Client: The target is 5-oxoprolinase subunit PxpA from Planctomycetota. The site mixes nonpolar and aromatic side chains with charged and polar ones, so how does a binder cover it without stranding groups that would rather stay in water?

The target sequence is: MTDDLHTIDLNCDLGEGGEYDAVIMPLVSSANIACGEHAGNLKSIQETVSRARHHATAIGGHPGHSDPDHFGRRPHPISPEAAAELVVHQIARIAAVAGDDLHHVKLHGALYHQVGTNEALAIAVSRALAVEWPHLFIYAAAGSPLVSIATHEGLHVIPEAFADRRYHKSGELISRSEDNATIESTNEAAAQAYEIVQHNAITTSSGKQIPISAETLCVHGDGLVPFETIQAIHSLFAREGIRISRPIHH

The starting minibinder, 65 residues long, is: MRLTKRERRELHQRRLYLNPMEYIERQIEKAAEQGDEYSLRELLETRAKARAKERRRVERERRER

Predicted complex (target, then binder):
Amino acid sequence: MTDDLHTIDLNCDLGEGGEYDAVIMPLVSSANIACGEHAGNLKSIQETVSRARHHATAIGGHPGHSDPDHFGRRPHPISPEAAAELVVHQIARIAAVAGDDLHHVKLHGALYHQVGTNEALAIAVSRALAVEWPHLFIYAAAGSPLVSIATHEGLHVIPEAFADRRYHKSGELISRSEDNATIESTNEAAAQAYEIVQHNAITTSSGKQIPISAETLCVHGDGLVPFETIQAIHSLFAREGIRISRPIHH
Amino acid sequence: MRLTKRERRELHQRRLYLNPMEYIERQIEKAAEQGDEYSLRELLETRAKARAKERRRVERERRER
Repeated sequence: MTDDLHTIDLNCDLGEGGEYDAVIMPLVSSANIACGEHAGNLKSIQETVSRARHHATAIGGHPGHSDPDHFGRRPHPISPEAAAELVVHQIARIAAVAGDDLHHVKLHGALYHQVGTNEALAIAVSRALAVEWPHLFIYAAAGSPLVSIATHEGLHVIPEAFADRRYHKSGELISRSEDNATIESTNEAAAQAYEIVQHNAITTSSGKQIPISAETLCVHGDGLVPFETIQAIHSLFAREGIRISRPIHH
Repeated sequence: MRLTKRERRELHQRRLYLNPMEYIERQIEKAAEQGDEYSLRELLETRAKARAKERRRVERERRER
């Protein structure tokens, strides 16, 4: 038997004021740490980086719009230059704390979607990151324009999929404004995580299966059953020979 | 045992995965046994916050009756 070792990162947004950050941190292989604009502040960055170091969890910056009242989830018109400045400023903030331990960038909320799909924004942000931190991984929605654009600009891209969100047949996530956007069943979320890793596929809300190529899985810590879902993913992946570990440079 | 069918199903499901408070208690025990003072301090603070939140929820529900 030839063992095909499946390795996947499991990531979670942390340092956003959640009650259970200390419990979630050791359960994931990478953490997206809020950089003080949509959530957090210098103190929470310091505490969350320290926690990640203690558990050997990969440390990522999680920059968002400066809109804490809407948790960075409201789209704001932004120029390519302003988007690059917004991201660089926030990553510099966490880089001052994390130093050489800074591993990746994953954009937050509306900024994630805007930069993921708008080519001018994707180019500007990618170029700025490549100049300042050429070694960082960038997490980007699998199948989005940002994946190819960031790769072209010389960044190390990790395509992302979501264990606890439903997908439309177009390959896009179902909008958070819709009733069925979130998978609330522990077993369903774990089954989706397995399908993504083992079969490079997702069964969409219409029942249609579509291909997806992901190297990191997101689970949201503020969901209804985050601990049960994470435990189910670990249990299922252990049985199936899938290792949860951070992206590494080869 | 004098459990209903529903209660028996709930016990079976709980044995698969721990709820947040059960998980915190397990991790506190583990951290204490391992001498991991960093994690123990953080877990105890997490438990205290969770307990305080639960007390406020129960008190609010009592007043609303």

Consultant: We can examine that through substitutions in the binder, comparing each variant with the template, the best design so far. Every structure and binding effect here is computed, not measured.

Client: Does p.Gln27Glu with p.Tyr38Phe hurt binding?

Consultant: No, predicted binding is essentially unchanged. Binder position 27, in the first helix, has no lasting target contact either way. In the second helix, Phe38 gives up the tyrosine's hydrogen bonds to target Ser50 and the Arg51 backbone but still rests against Arg51 and His54, suggesting that the hydroxyl is dispensable. The starting design remains the template.

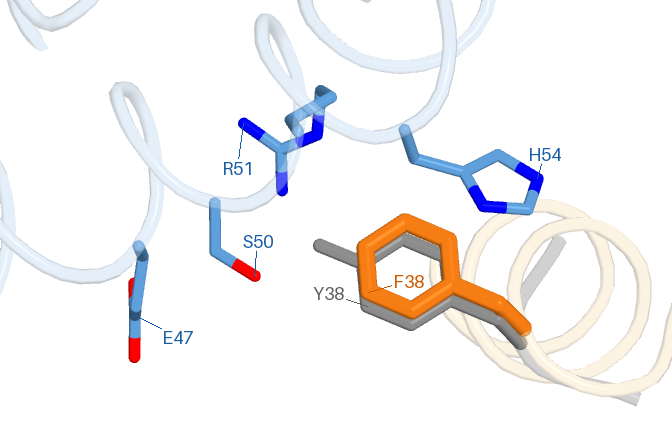
The p.Tyr38Phe substitution, old side chain gray and new orange, with target Glu47, Ser50, Arg51 and His54 in blue. These views use one predicted model apiece and draw its polar contacts as dashes; the discussion ignores those that don't recur across predictions.

Client: What consequence does p.Glu42Tyr have?

Consultant: Binding is predicted to weaken. Binder Glu42, in the second helix, lies against target Ala22 and forms a salt bridge with Arg51. The variant cannot be placed reliably, but losing that charge pair is a plausible cause.

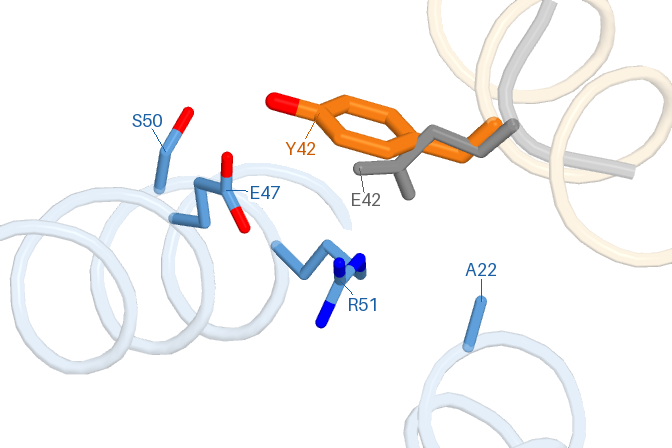
The p.Glu42Tyr substitution with target Ala22, Glu47, Ser50 and Arg51.

Client: With p.Pro20Trp and p.Asp36Trp, is binding increased, decreased or unchanged?

Consultant: Greatly decreased, in the prediction. Binder Pro20, in the first helix, nestles against target Tyr20 and Phe227, while Asp36 in the binder's loop hydrogen-bonds to target His54. No dependable arrangement emerges with the tryptophans, and either might be too bulky.

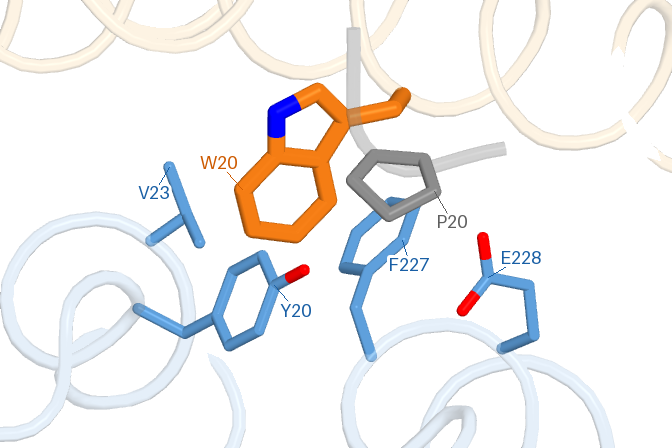
The p.Pro20Trp substitution with target Tyr20, Val23, Phe227 and Glu228.

Client: Is p.Ser39Tyr an improvement or a regression?

Consultant: A large predicted improvement. Binder Ser39, in the second helix, hydrogen-bonds to target His54, whereas tyrosine reaches target Pro26 and His55. Its ring probably buries surface that serine is too small to cover. This variant becomes the template.

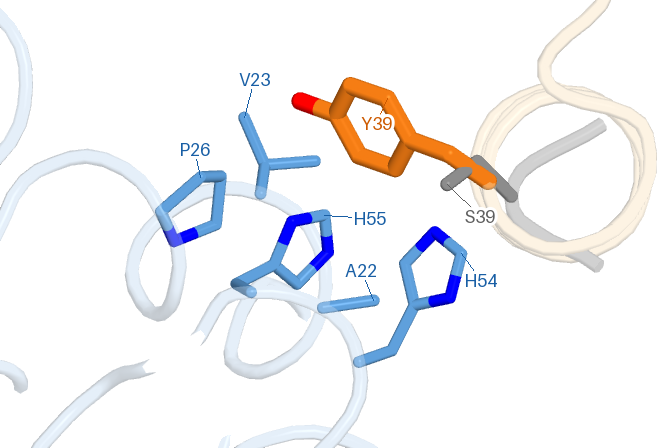
The p.Ser39Tyr substitution with target Pro26, His54 and His55.

Client: How would you describe the impact of p.Tyr23Arg?

Consultant: Negative, the prediction says. Binder Tyr23, in the first helix, covers target Val23, Leu27, Phe227 and Gln231. Arginine keeps Phe227 and hydrogen-bonds to Gln231 but leaves the two aliphatic residues, which probably suit a ring better. The binder also shifts, bringing its Leu16 against target Leu224 while its Tyr17 and Leu18 lose contacts.

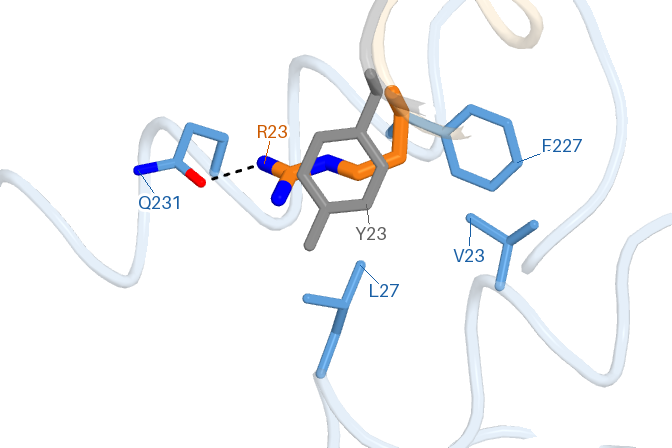
The p.Tyr23Arg substitution with target Val23, Leu27, Phe227 and Gln231.

Client: Does p.Leu18Arg with p.Asp36Ser hurt binding?

Consultant: Yes, predicted binding suffers badly. In the first helix, the backbone of binder Leu18 hydrogen-bonds to target Gln231, whereas arginine only grazes Glu228. Binder Ser36 lets go of target His54. The binder moves, and its Tyr17 and Glu42 no longer pack against target Thr186 and Arg51, respectively. Neither substitution can be blamed alone.

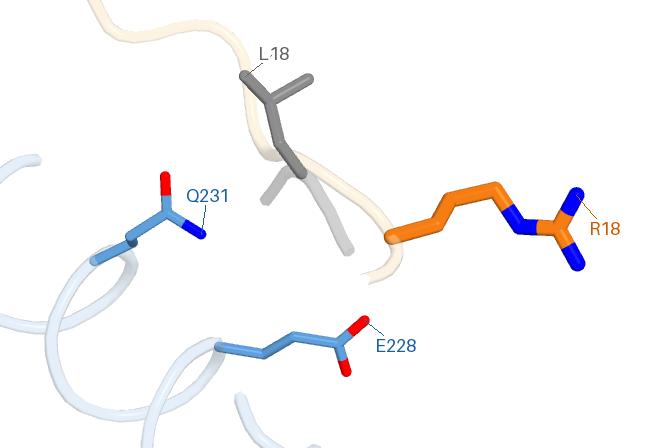
The p.Leu18Arg substitution with target Glu228 and Gln231.

Client: What follows from p.Glu42Asp with p.Leu43Phe?

Consultant: Much weaker binding is expected. Aspartate keeps the charge but may be too short to pair well with target Arg51. Phenylalanine adds bulk where binder Leu43 only brushes target Val23. Without a trustworthy model of the complex, both explanations are guesses.

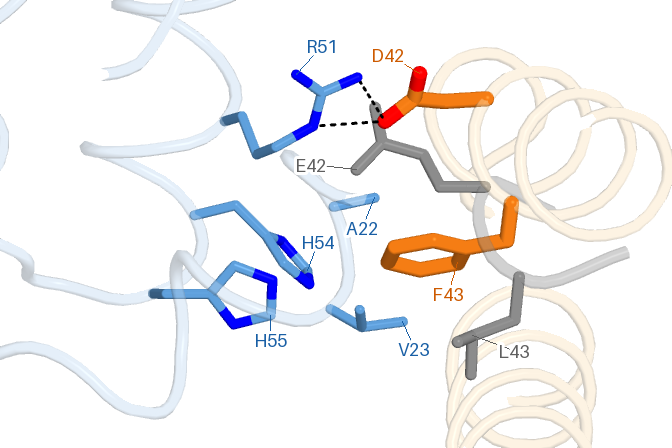
The p.Glu42Asp and p.Leu43Phe substitutions with target Ala22, Val23 and Arg51.

Client: How do you classify binding with p.Tyr38Glu?

Consultant: Decreased, as computed. Glutamate still touches target His54 but loses the ring's packing against Arg51 and the hydrogen bonds. Nearby, binder Glu42 loses packing, and binder Tyr39 trades target Pro26 for a hydrogen bond to the Ala22 backbone. Since phenylalanine is tolerated, the missing ring or added charge seems responsible.

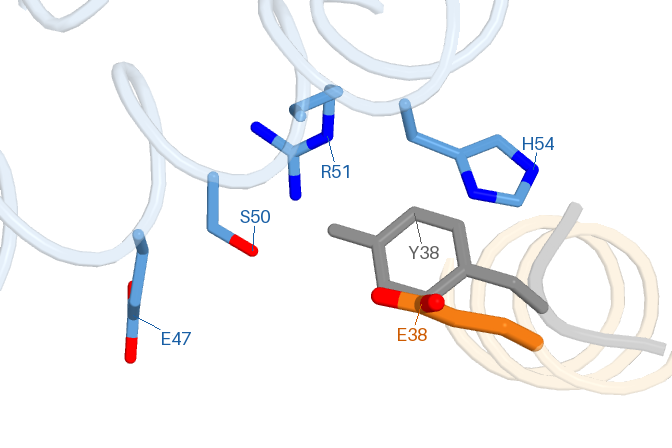
The p.Tyr38Glu substitution with target Glu47, Ser50, Arg51 and His54.

Client: Is p.Asp36Val with p.Thr46Pro an improvement or a regression?

Consultant: A large predicted regression, with no reliable placement of the binder. Valine's side chain cannot hydrogen-bond to target His54, and proline may distort the second helix where binder Thr46 meets target Tyr20 and Val23. Either could matter.

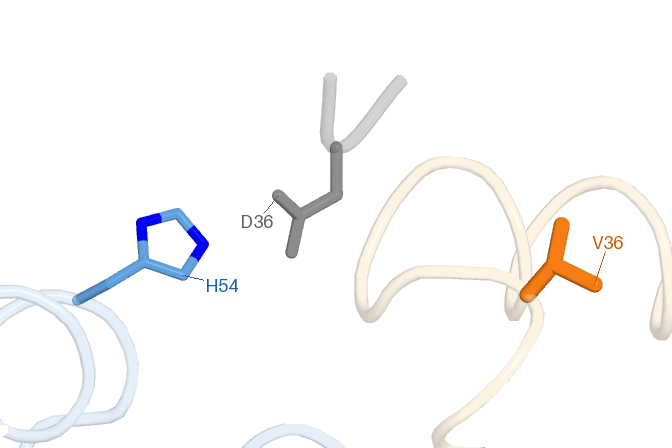
The p.Asp36Val substitution with target His54, the variant overlaid on the template's pose.

Client: What is the impact of p.Tyr17Ser with p.Thr46Tyr?

Consultant: Strongly negative, as modelled. Binder Tyr17, in the first helix, lies against target Thr186, Glu228 and Ala232, and serine holds none of them. Binder Tyr46 keeps threonine's partners, but the binder shifts: its Pro20 leaves target Tyr20 and meets Glu228, and its Tyr23 leaves target Val23 and Leu27. Removing one ring or adding the other could be unseating it.

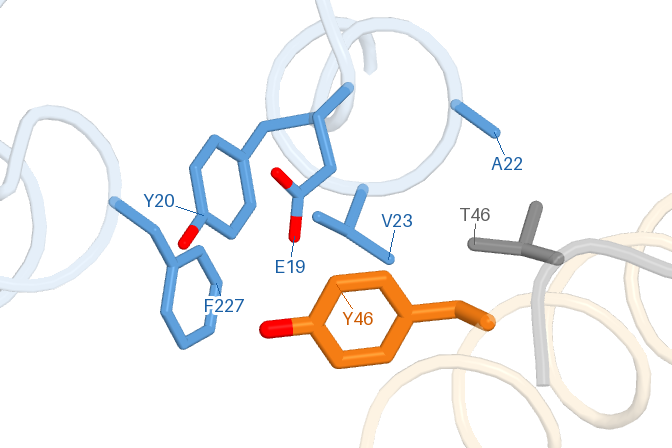
The p.Thr46Tyr substitution with target Glu19, Tyr20, Val23 and Phe227.

Client: Does p.Tyr38Phe alone hurt binding?

Consultant: No, computed binding is about the same. Again the hydrogen bonds go while the ring stays against target Arg51 and His54, which points to packing as its main job. The template keeps tyrosine.

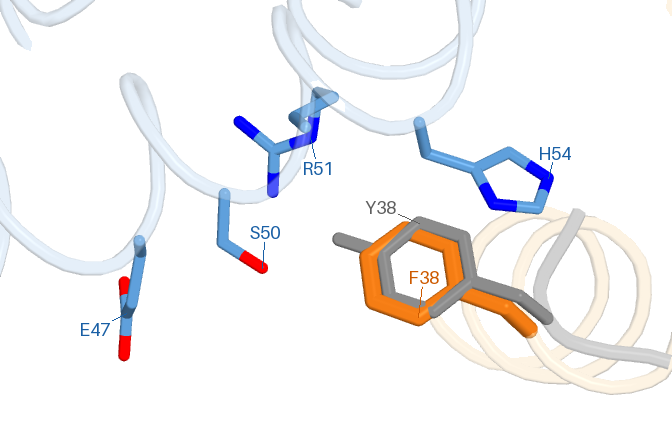
The p.Tyr38Phe substitution with target Glu47, Ser50, Arg51 and His54.

Client: What consequence do p.Leu18Phe and p.Asp36Thr have together?

Consultant: Predicted binding becomes far weaker. The original residues hydrogen-bond to target Gln231 and His54, but the variant's placement is too uncertain for contacts to explain the result. Every variant replacing binder Asp36 fares badly, though always with a second substitution.

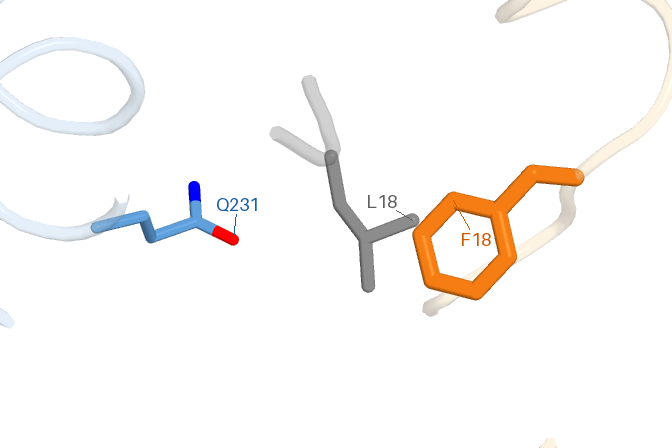
The p.Leu18Phe substitution with target Gln231, the variant overlaid on the template's pose.

Client: With p.Pro20Val and p.Ala50Gln, is binding increased, decreased or unchanged?

Consultant: Increased, by prediction. Binder Val20 keeps proline's partners, target Tyr20 and Phe227. In the second helix, Ala50 hardly reaches target Glu19 and Tyr20, whereas glutamine lies against Tyr20 and hydrogen-bonds to it. The binder resettles, its Leu16 meeting target Leu224 and Glu228 and its Asn19 hydrogen-bonding to Glu228. Meanwhile its Tyr17 leaves target Thr186, and its Leu18 and Tyr23 leave Gln231. The credit cannot be divided, and both substitutions enter the template.

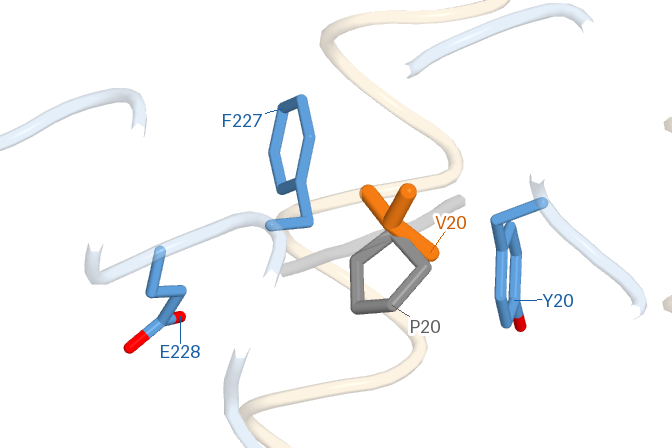
The p.Pro20Val substitution with target Tyr20, Phe227 and Glu228.

Client: How would you describe the impact of p.Tyr23Ser?

Consultant: Very negative, in the prediction. Like arginine, serine keeps target Phe227 and hydrogen-bonds to Gln231 but abandons Val23 and Leu27. Binder Thr46 replaces Ile24 against target Val23, and binder Asn19 and Tyr38 lose hydrogen bonds. A polar contact here seems a poor exchange for nonpolar coverage.

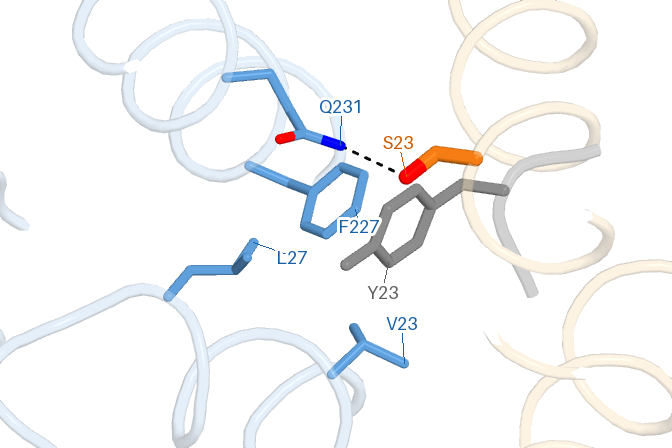
The p.Tyr23Ser substitution with target Val23, Leu27, Phe227 and Gln231.

Client: Does p.Tyr38Phe with p.Gln50Thr hurt binding?

Consultant: No, predicted binding is on par, and the template stands. Phenylalanine still rests against target Arg51 and His54, and threonine against target Tyr20. Both positions lose their hydrogen bonds, and binder Ile24 leaves target Val23, apparently at little net cost.

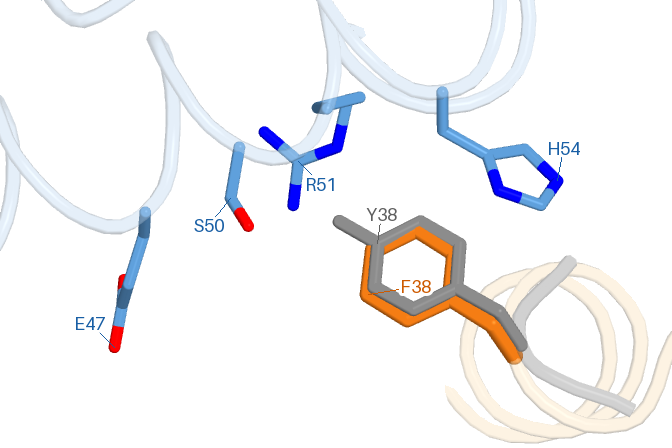
The p.Tyr38Phe substitution with target Glu47, Ser50, Arg51 and His54.

Client: Which design is best overall?

Consultant: The one carrying p.Pro20Val, p.Ser39Tyr and p.Ala50Gln. It is predicted to bind far better than the start, with a confidently modelled interface.

Its sequence is: MRLTKRERRELHQRRLYLNVMEYIERQIEKAAEQGDEYYLRELLETRAKQRAKERRRVERERRER

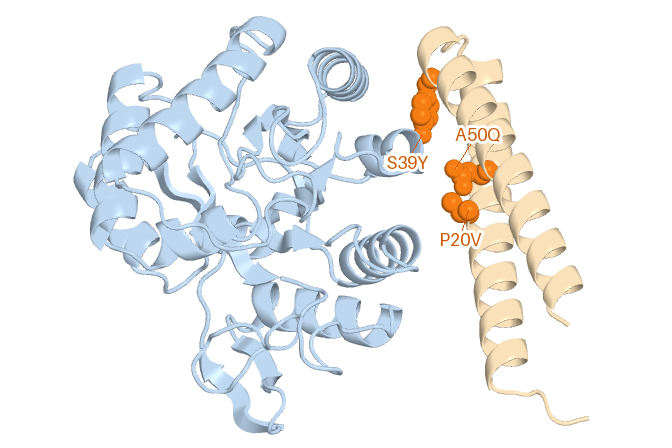
The final complex, target pale blue and binder pale orange, with side chains that differ from the start as orange spheres.

Client: So what does this target want from a binder?

Consultant: The predictions favor aromatic packing: tyrosine at binder position 23 over target Val23, Leu27 and Phe227, tyrosine at 39 against target His55, and tyrosine or phenylalanine at 38 against target Arg51 and His54. Around target Tyr20, they favor a compact valine at binder position 20 together with glutamine or threonine at 50.

They also favor keeping binder Glu42 paired with target Arg51 and, less certainly, binder Asp36 with target His54. Binder Arg15 and Lys53 form modelled salt bridges with target Glu228 and Glu19, respectively, though no variant tests them.

The predictions disfavor arginine or serine at binder position 23, glutamate at 38 and tyrosine at 42. Tryptophan at 20, proline at 46 and the substitutions tried at 17 and 18 also look risky, but that evidence comes only from paired changes.